# Designing a minibinder for an archaeal HEPN domain-containing protein

Target, a HEPN domain-containing protein from Archaea: MIDIMDWSECEIKFIKRVEIDPSRIQFLVRASELRIKNLAEKKTTKENVSFVIEGFYEAIKELLSALLLKNGLRSKNHQCLISFFYKTYPKYEKEAYLIGRMSYLRNRLNYYGDLIEFEFYEKNKEEFNNIINLLKKLISN

Starting binder: DYYLYLLLGDDNDDFQDKFFDAARNGDLEALQKLLEDYDDGYVSFVISMFYMYQSLRRYYKSQ

Modelled complex:
Amino acid sequence: MIDIMDWSECEIKFIKRVEIDPSRIQFLVRASELRIKNLAEKKTTKENVSFVIEGFYEAIKELLSALLLKNGLRSKNHQCLISFFYKTYPKYEKEAYLIGRMSYLRNRLNYYGDLIEFEFYEKNKEEFNNIINLLKKLISN
Amino acid sequence: DYYLYLLLGDDNDDFQDKFFDAARNGDLEALQKLLEDYDDGYVSFVISMFYMYQSLRRYYKSQ
């Protein structure tokens, strides 16, 4: 079960207000684009799918960091990046929950070595790209 | 891709802050001090990222 962290807890414990740095915002966008380009260089297989999902999640995390920075915020906790997106854009609730699920699966991989199923990638691969494009659009507004 | 994770990934907040501070100020010497214990491949990668940030800064300065 995916539970998105409460924004009021995030704001108190993990959020810093910072000066907006447009160059850093675009640096993060460019970094995310580089990750996606690198992921596209190989076919996704059952053997590499956990790495592919981690790459998509890291790209999304970079874009969420850029989105927060556009709002003068930085977070020490990547769950608070998801919380900010969820609270700020309630019409994209489905996207927020998928990102949360990616975070959960990536954490299980890193902490327990739990491999991510190819079916999760196959089912959601178009939506990963839709989320990336959505976030880039929100950053550029 | 491993180098990009080292620069922007989890548990690198202090390193990232120092990287962006050096890049913002054009302070290559500070960056080289930050990198003195890293391998040559990573050093080269981070320097290229420093210059990418510098390029973006010039762009936004001209607007």
């Amino acid at each position: 079960m995916i539970d998105i962290m409460d924004w009021s807890e995030c704001e108190i414990k993990f959020i810093k207000r910072v000066e907006i740095d447009p160059s850093r915002i675009q640096f993060l966008v460019r970094a995310s684009e580089l990750r996606i380009k690198n992921l596209a260089e190989k076919k996704t297989t059952k053997e590499n799918v956990s790495f592919v999902i981690e790459g998509f999640y890291e790209a999304i995390k970079e874009l969420l960091s850029a989105l927060l920075l556009k709002n003068g915020l930085r977070s020490k906790n990547h769950q608070c990046l998801i919380s900010f997106f969820y609270k700020t854009y309630p019409k994209y609730e489905k996207e927020a929950y998928l990102i949360g699920r990616m975070s959960y699966l990536r954490n299980r991989l890193n902490y327990y070595g739990d491999l991510i199923e190819f079916e999760f990638y196959e089912k959601n691969k178009e939506e990963f790209n839709n989320i990336i494009n959505l976030l880039k659009k929100l950053i550029s507004n | 891709d491993y180098y990009l994770y080292l620069l922007l990934g989890d548990d690198n907040d202090d390193f990232q802050d120092k990287f962006f501070d050096a890049a913002r100020n054009g302070d290559l010497e500070a960056l080289q001090k930050l990198l003195e214990d890293y391998d040559d491949g990573y050093v080269s990668f981070v320097i290229s990222m420093f210059y990418m940030y510098q390029s973006l800064r010039r762009y936004y300065k001209s607007q």

All structures and binding outcomes here are computational estimates, and none has been measured.

## Binder helices 4, 1 and 2

Round 1. Would L56E strengthen the binder's grip on the target?

Prediction: No, it weakens the grip. Binder L56, in helix 4, rests against target S23, Q26 and F27. With glutamate the model cannot place the binder reliably, perhaps because a charge suits this partly nonpolar patch poorly. The starting binder remains the reference, the best design so far.

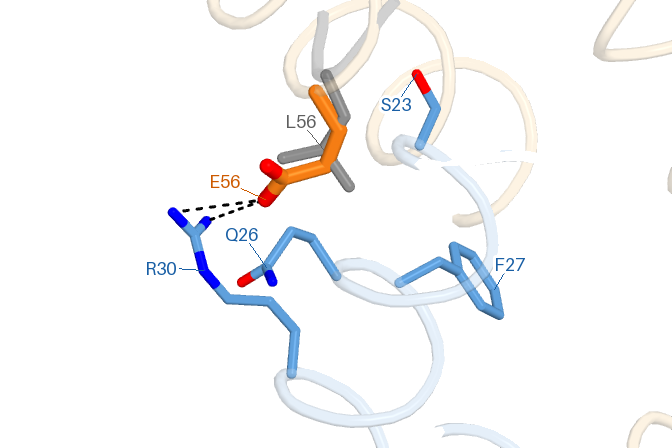
L56E beside target S23, Q26, F27 and R30, with the old side chain gray, the new one orange and target residues blue. In every panel, a dashed line is a polar contact in that particular model; the text follows the consensus of the predictions, so the two can differ.

Round 2. Are Y5T and R57L together expected to enhance or reduce affinity?

Prediction: They enhance it greatly. In helix 1, Y5 lies against target E58, whereas T5 hydrogen-bonds to target R35, which loses its bond to the backbone of binder L4. In helix 4, L57 keeps the arginine's backbone hydrogen bond to target S23 and also nestles against that residue. Either replacement could drive the gain, and both enter the reference.

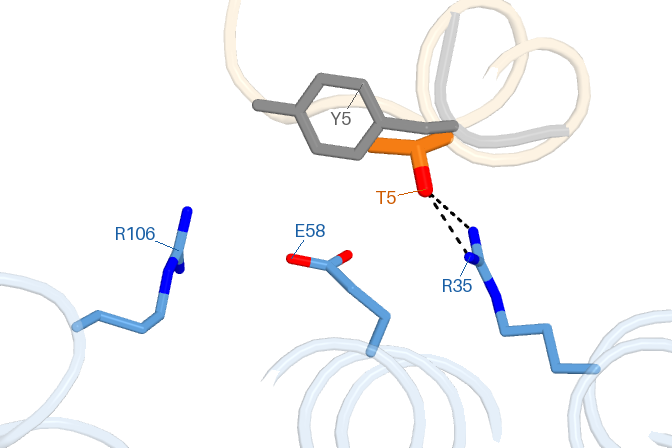
Y5T with target R35, E58 and R106.

Round 3. What is the binding consequence of Q16W?

Prediction: Greatly reduced binding. Binder Q16, in helix 2, only grazes target R24. Tryptophan brushes target R24 and R74, and the binder shifts position. The bulky ring may disturb the fit without finding a useful surface, so Q16 stays.

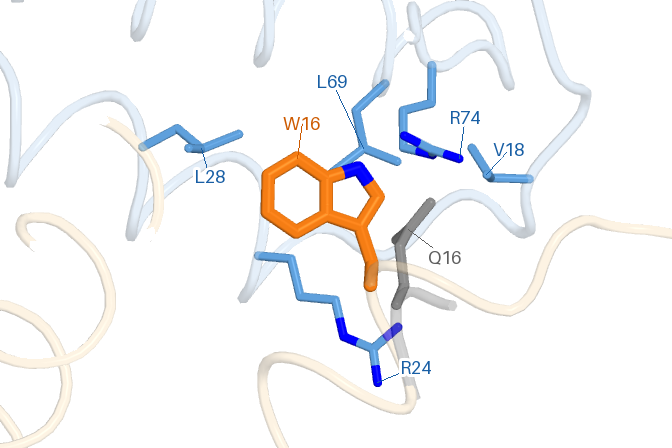
Q16W near target R24, L28 and R74, with the old binder laid onto the new pose.

Round 4. If we swap in L8F, does the binder hold on any differently?

Prediction: Yes, it loses much of its hold. Binder L8, in helix 1, sits against target F27, L28 and E62. Phenylalanine keeps F27 and L28 but trades E62 for A31. Binder L4 loses target A31, though it regains its backbone bond to target R35. Shape seems to matter here as well as hydrophobicity, and L8 is kept.

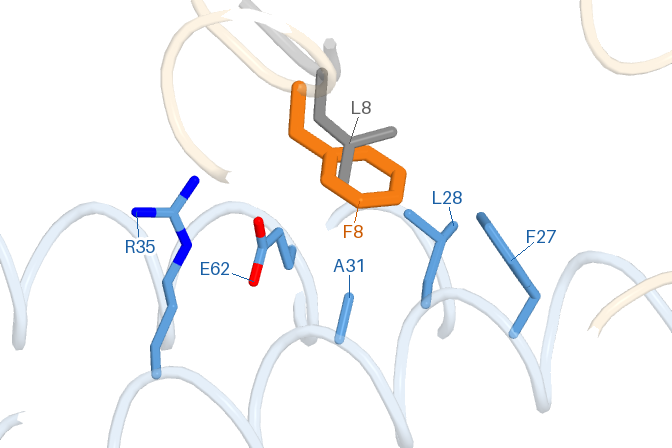
L8F among target F27, L28, A31, R35 and E62.

## Around target F27

Round 5. Does M49T leave the target bound more firmly than the reference does?

Prediction: No, far less firmly. Binder M49 reaches from helix 4 to target F27, and the threonine variant has no dependable docking position. A short, branched, polar side chain probably cannot cover the ring as methionine does. M49 stays.

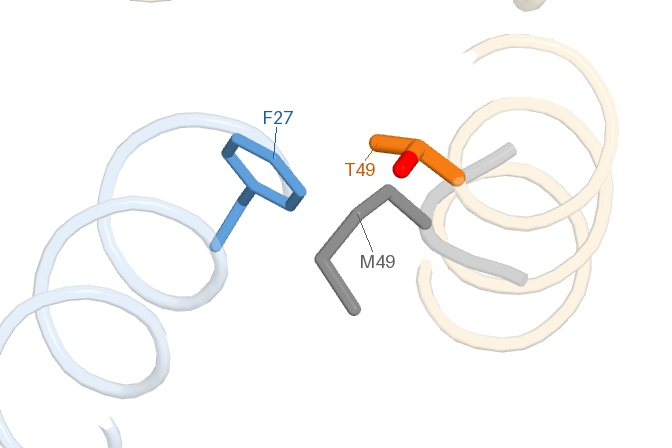
M49T beside target F27.

Round 6. Which direction does binding move with F20L?

Prediction: Sharply downward. Binder F20, in helix 2, lies against target R24 and F27. Leucine touches both too, although binder Y53 loses contact with target R24. So small a change in contacts hardly explains the drop, but a flat aromatic face may suit the arginine and neighbouring ring better. F20 is retained.

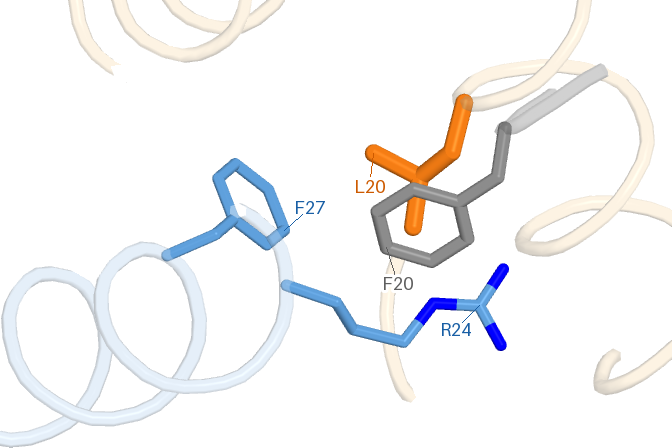
F20L with target R24 and F27.

Round 7. Would L8N with L56S tighten the grip?

Prediction: No, the pair weakens it severely, leaving no trustworthy model of the complex. Both binder leucines touch target F27 in the reference, and L56 also makes a backbone hydrogen bond to target S23. Smaller polar residues plausibly strip nonpolar cover from the ring, though their separate effects are unknown. Both leucines stay.

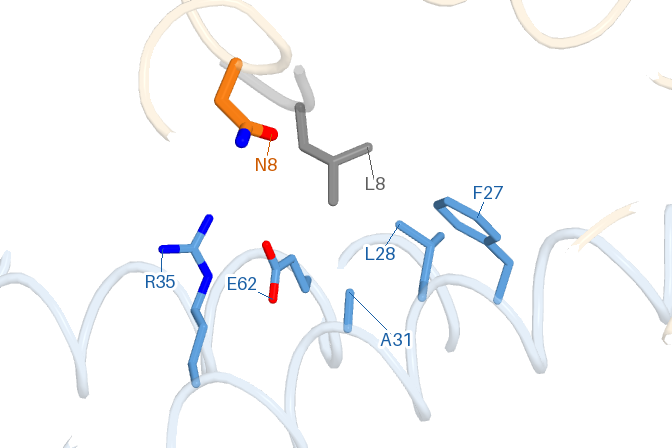
L8N near target F27, L28 and E62, with the variant laid onto the earlier design's pose.

## From target R35 to target S23

Round 8. Should L4H with T5E raise or lower affinity?

Prediction: It should lower it greatly. Binder L4 touches target A31 and R35, while histidine keeps only R35 and hydrogen-bonds to it. Binder E5 gives up threonine's bond to R35 for salt bridges with target K61 and R106, but comes close to the like-charged target E58. Binder Q16 gains a hydrogen bond to target R24. Repulsion or lost nonpolar contact may outweigh the new bonds, and neither replacement is kept.

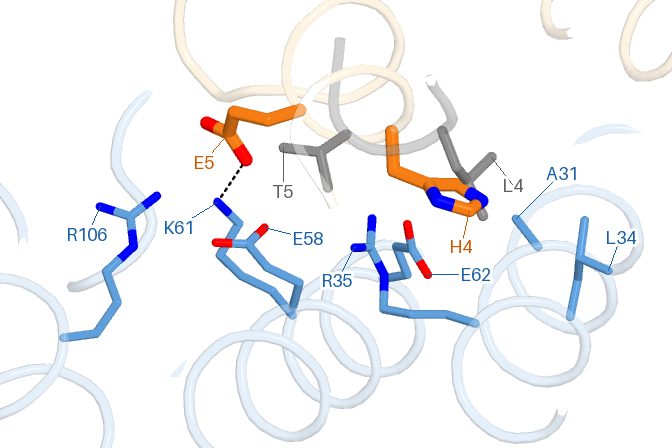
L4H and T5E with target A31, R35, E58, K61 and R106.

Round 9. What do L35A and Y60L do to binding?

Prediction: They leave it about the same. Binder position 35, in helix 3, has no lasting target contact either way. In helix 4, Y60 touches target P22, S23 and Q26, and leucine keeps P22 and S23. Binder L56 loses its hold on target S23, and binder D10 its hydrogen bond to target H78, while binder Q16 gains one to target R24. This edge appears tolerant, but the reference is unchanged.

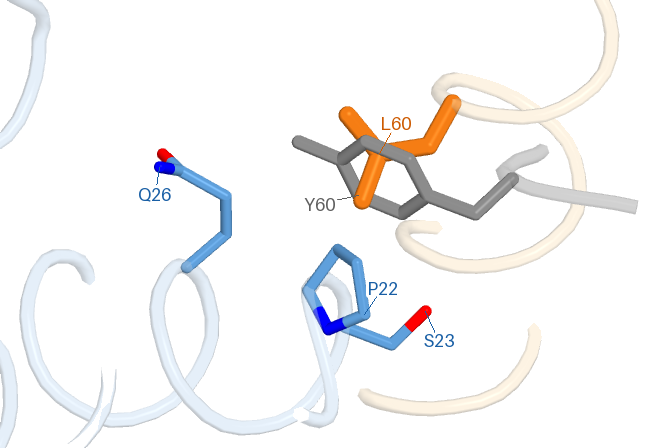
Y60L beside target P22, S23 and Q26.

Round 10. With F20I and L57K swapped in, does the hold change?

Prediction: Yes, it becomes far weaker. Binder I20 still touches target R24 and F27. Binder K57 keeps the backbone bond to target S23 but lacks leucine's snug contact. The binder moves, and its D10 and L56 lose the same contacts as in round 9, where that costs little. Round 6 makes the missing ring a suspect, though lysine may contribute. Both replacements are dropped.

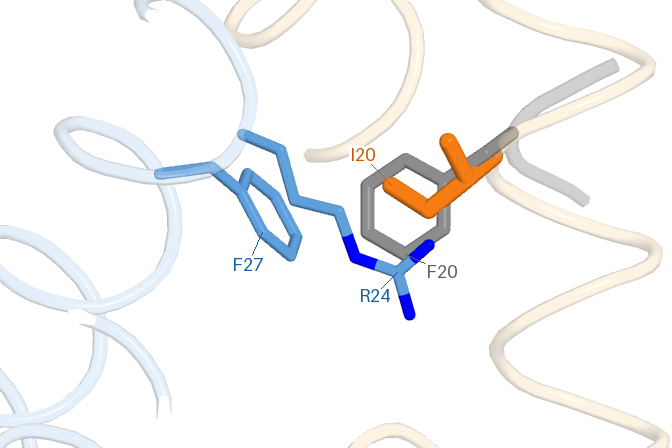
F20I with target R24 and F27.

Round 11. Is the target bound more firmly with L8K?

Prediction: No, much less firmly. Lysine loses the leucine's contacts with target F27, L28 and E62 and forms no steady ones, despite that nearby acid. The binder shifts, and target A31 meets binder M49 instead of L4. Together with round 4, this suggests that the site prefers a nonpolar side chain of leucine's shape. L8 stays.

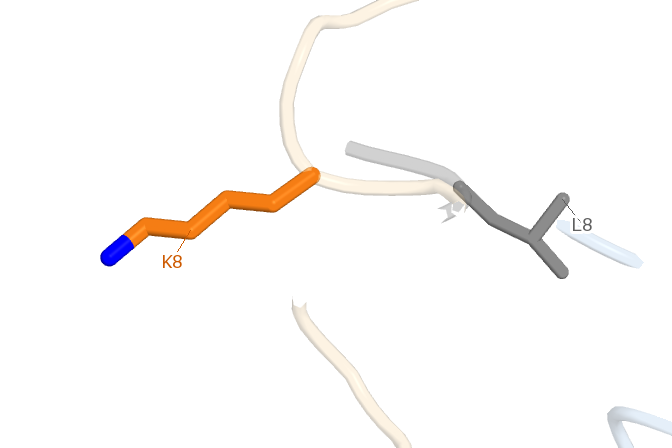
L8K, with the old binder laid onto the new pose and no target residue close enough to draw.

Round 12. Which way does F20D move binding?

Prediction: Steeply downward. The reference's F20 covers target R24 and F27, whereas the aspartate variant cannot be docked with confidence. An acid might pair with arginine, but like leucine and isoleucine it lacks the aromatic face this site seems to favor. F20 remains.

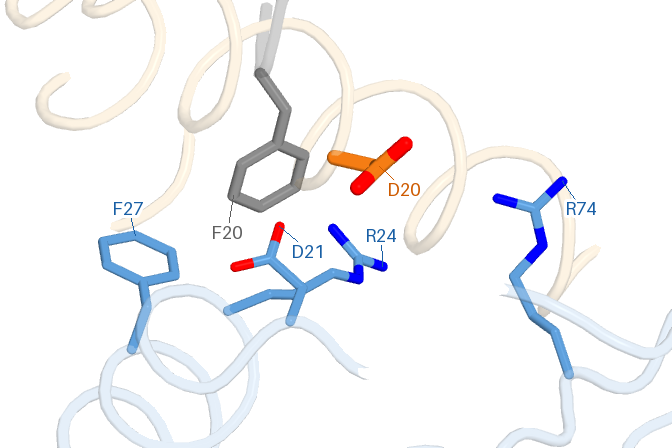
F20D near target D21, R24, F27 and R74.

Round 13. Would L4F and Y53W give a stronger grip?

Prediction: No, a far weaker one, with no reliable placement of the binder. In the reference, L4 meets target A31 and R35, while Y53 in helix 4 hydrogen-bonds to target D21 and rests on target S23, R24 and F27. Both replacements add bulk, and tryptophan removes the hydroxyl. Either could spoil the fit, and neither is carried forward.

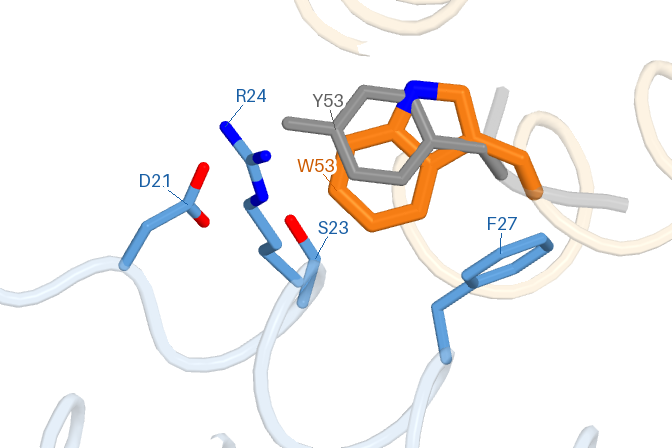
Y53W with target D21, S23, R24 and F27.

## Along binder helices 2 and 4

Round 14. Is A23G expected to enhance or reduce affinity?

Prediction: It enhances affinity. Neither alanine nor glycine at this helix 2 position touches the target steadily. Elsewhere, binder D13 gains a salt bridge to target R74, and binder D10 loses its hydrogen bond to target H78. Glycine usually destabilizes helices, but here it may let the helix settle differently, an indirect effect that the contacts cannot confirm. G23 joins the reference.

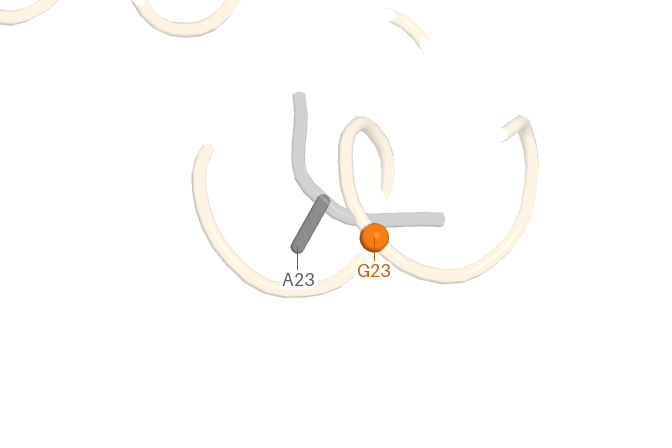
A23G, with no target residue close enough to draw.

Round 15. How does D13E affect binding?

Prediction: Binding is essentially unaltered. Either acid at this helix 2 position forms a salt bridge with target R74, so the flexible arginine seems to accept both lengths. Binder R24 also comes near the like-charged target R24, with no evident net cost. The reference keeps D13.

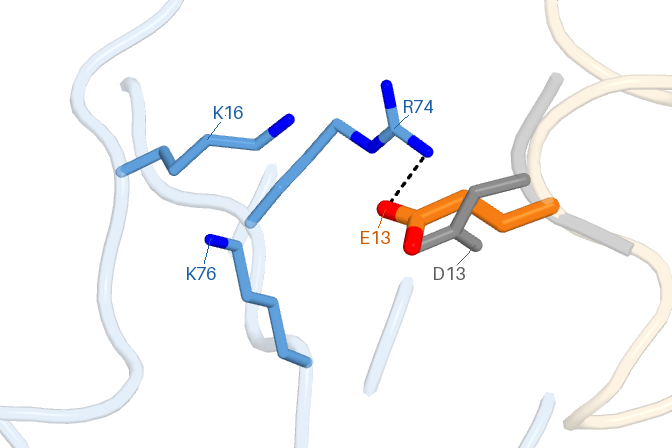
D13E near target K16, R74 and K76.

Round 16. If we swap in M52K and Y53F, does the binder hold on differently?

Prediction: Yes, far more weakly. Binder M52, in helix 4, lies against target F27 and R30, whereas lysine makes no lasting contact. Binder F53 keeps target S23 and F27 but loses target R24 and the hydrogen bond to target D21. Binder L56 loses its backbone bond to target S23, while binder Q16 gains a hydrogen bond to target R24. The new charge, the missing hydroxyl or both may be responsible. M52 and Y53 stay.

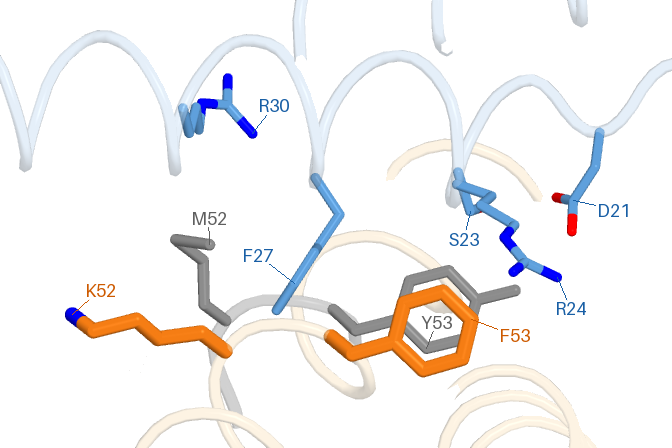
Y53F and M52K with target D21, S23, R24, F27 and R30.

Round 17. Does S55E leave the target more firmly bound?

Prediction: No, about as firmly. Neither serine nor glutamate at this helix 4 position engages the target steadily, which probably explains why a charge is tolerated here and not at neighbouring binder position 56. S55 stays.

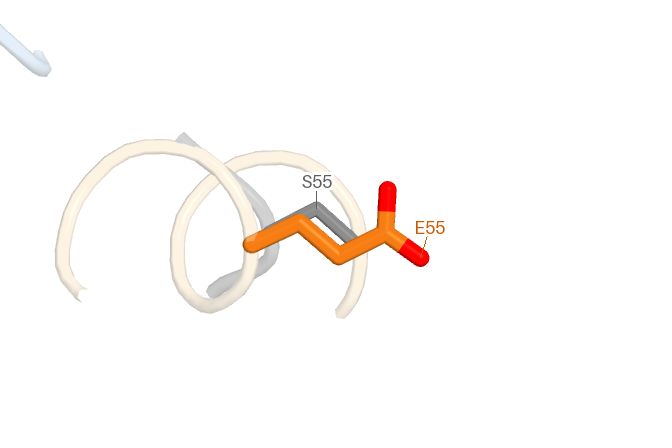
S55E, with no target residue close enough to draw.

## What the target wants from a binder

The best design is the reference from round 14, carrying Y5T, A23G and R57L. It has a confidently modelled interface and is predicted to bind far better than the start.

Final binder: DYYLTLLLGDDNDDFQDKFFDAGRNGDLEALQKLLEDYDDGYVSFVISMFYMYQSLLRYYKSQ

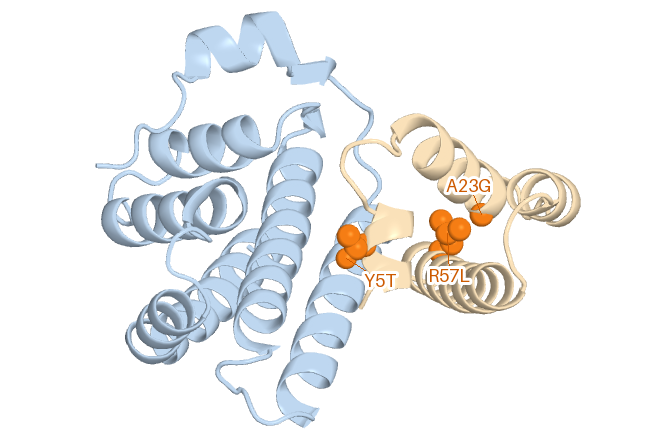
The final complex, with the target pale blue, the binder pale orange and side chains that differ from the start as orange spheres.

The predictions favor a close nonpolar fit around target F27, made by binder L8, F19, F20, M49, M52, Y53 and L56. The clearest preferences are leucine at 8, an aromatic ring at 20, methionine over threonine at 49 and leucine over glutamate at 56. Support for M52 and for Y53, whose hydroxyl can bond to target D21, comes only from paired replacements, and F19 is untested.

Around this centre, the models favor binder L4 and T5 by target R35 and binder L57 against target S23, again on paired evidence. Binder acids D10, D13 and D17 meet the target's basic K61, R74 and R24, and either acid serves at 13. Glycine at binder position 23 appears to help indirectly, while 35, 55 and 60 tolerate the replacements tried.

The predictions argue against charged or small polar side chains beside target F27, and against bulky rings at binder positions 8 and 16. They also show that a new salt bridge or hydrogen bond does not by itself ensure a better design.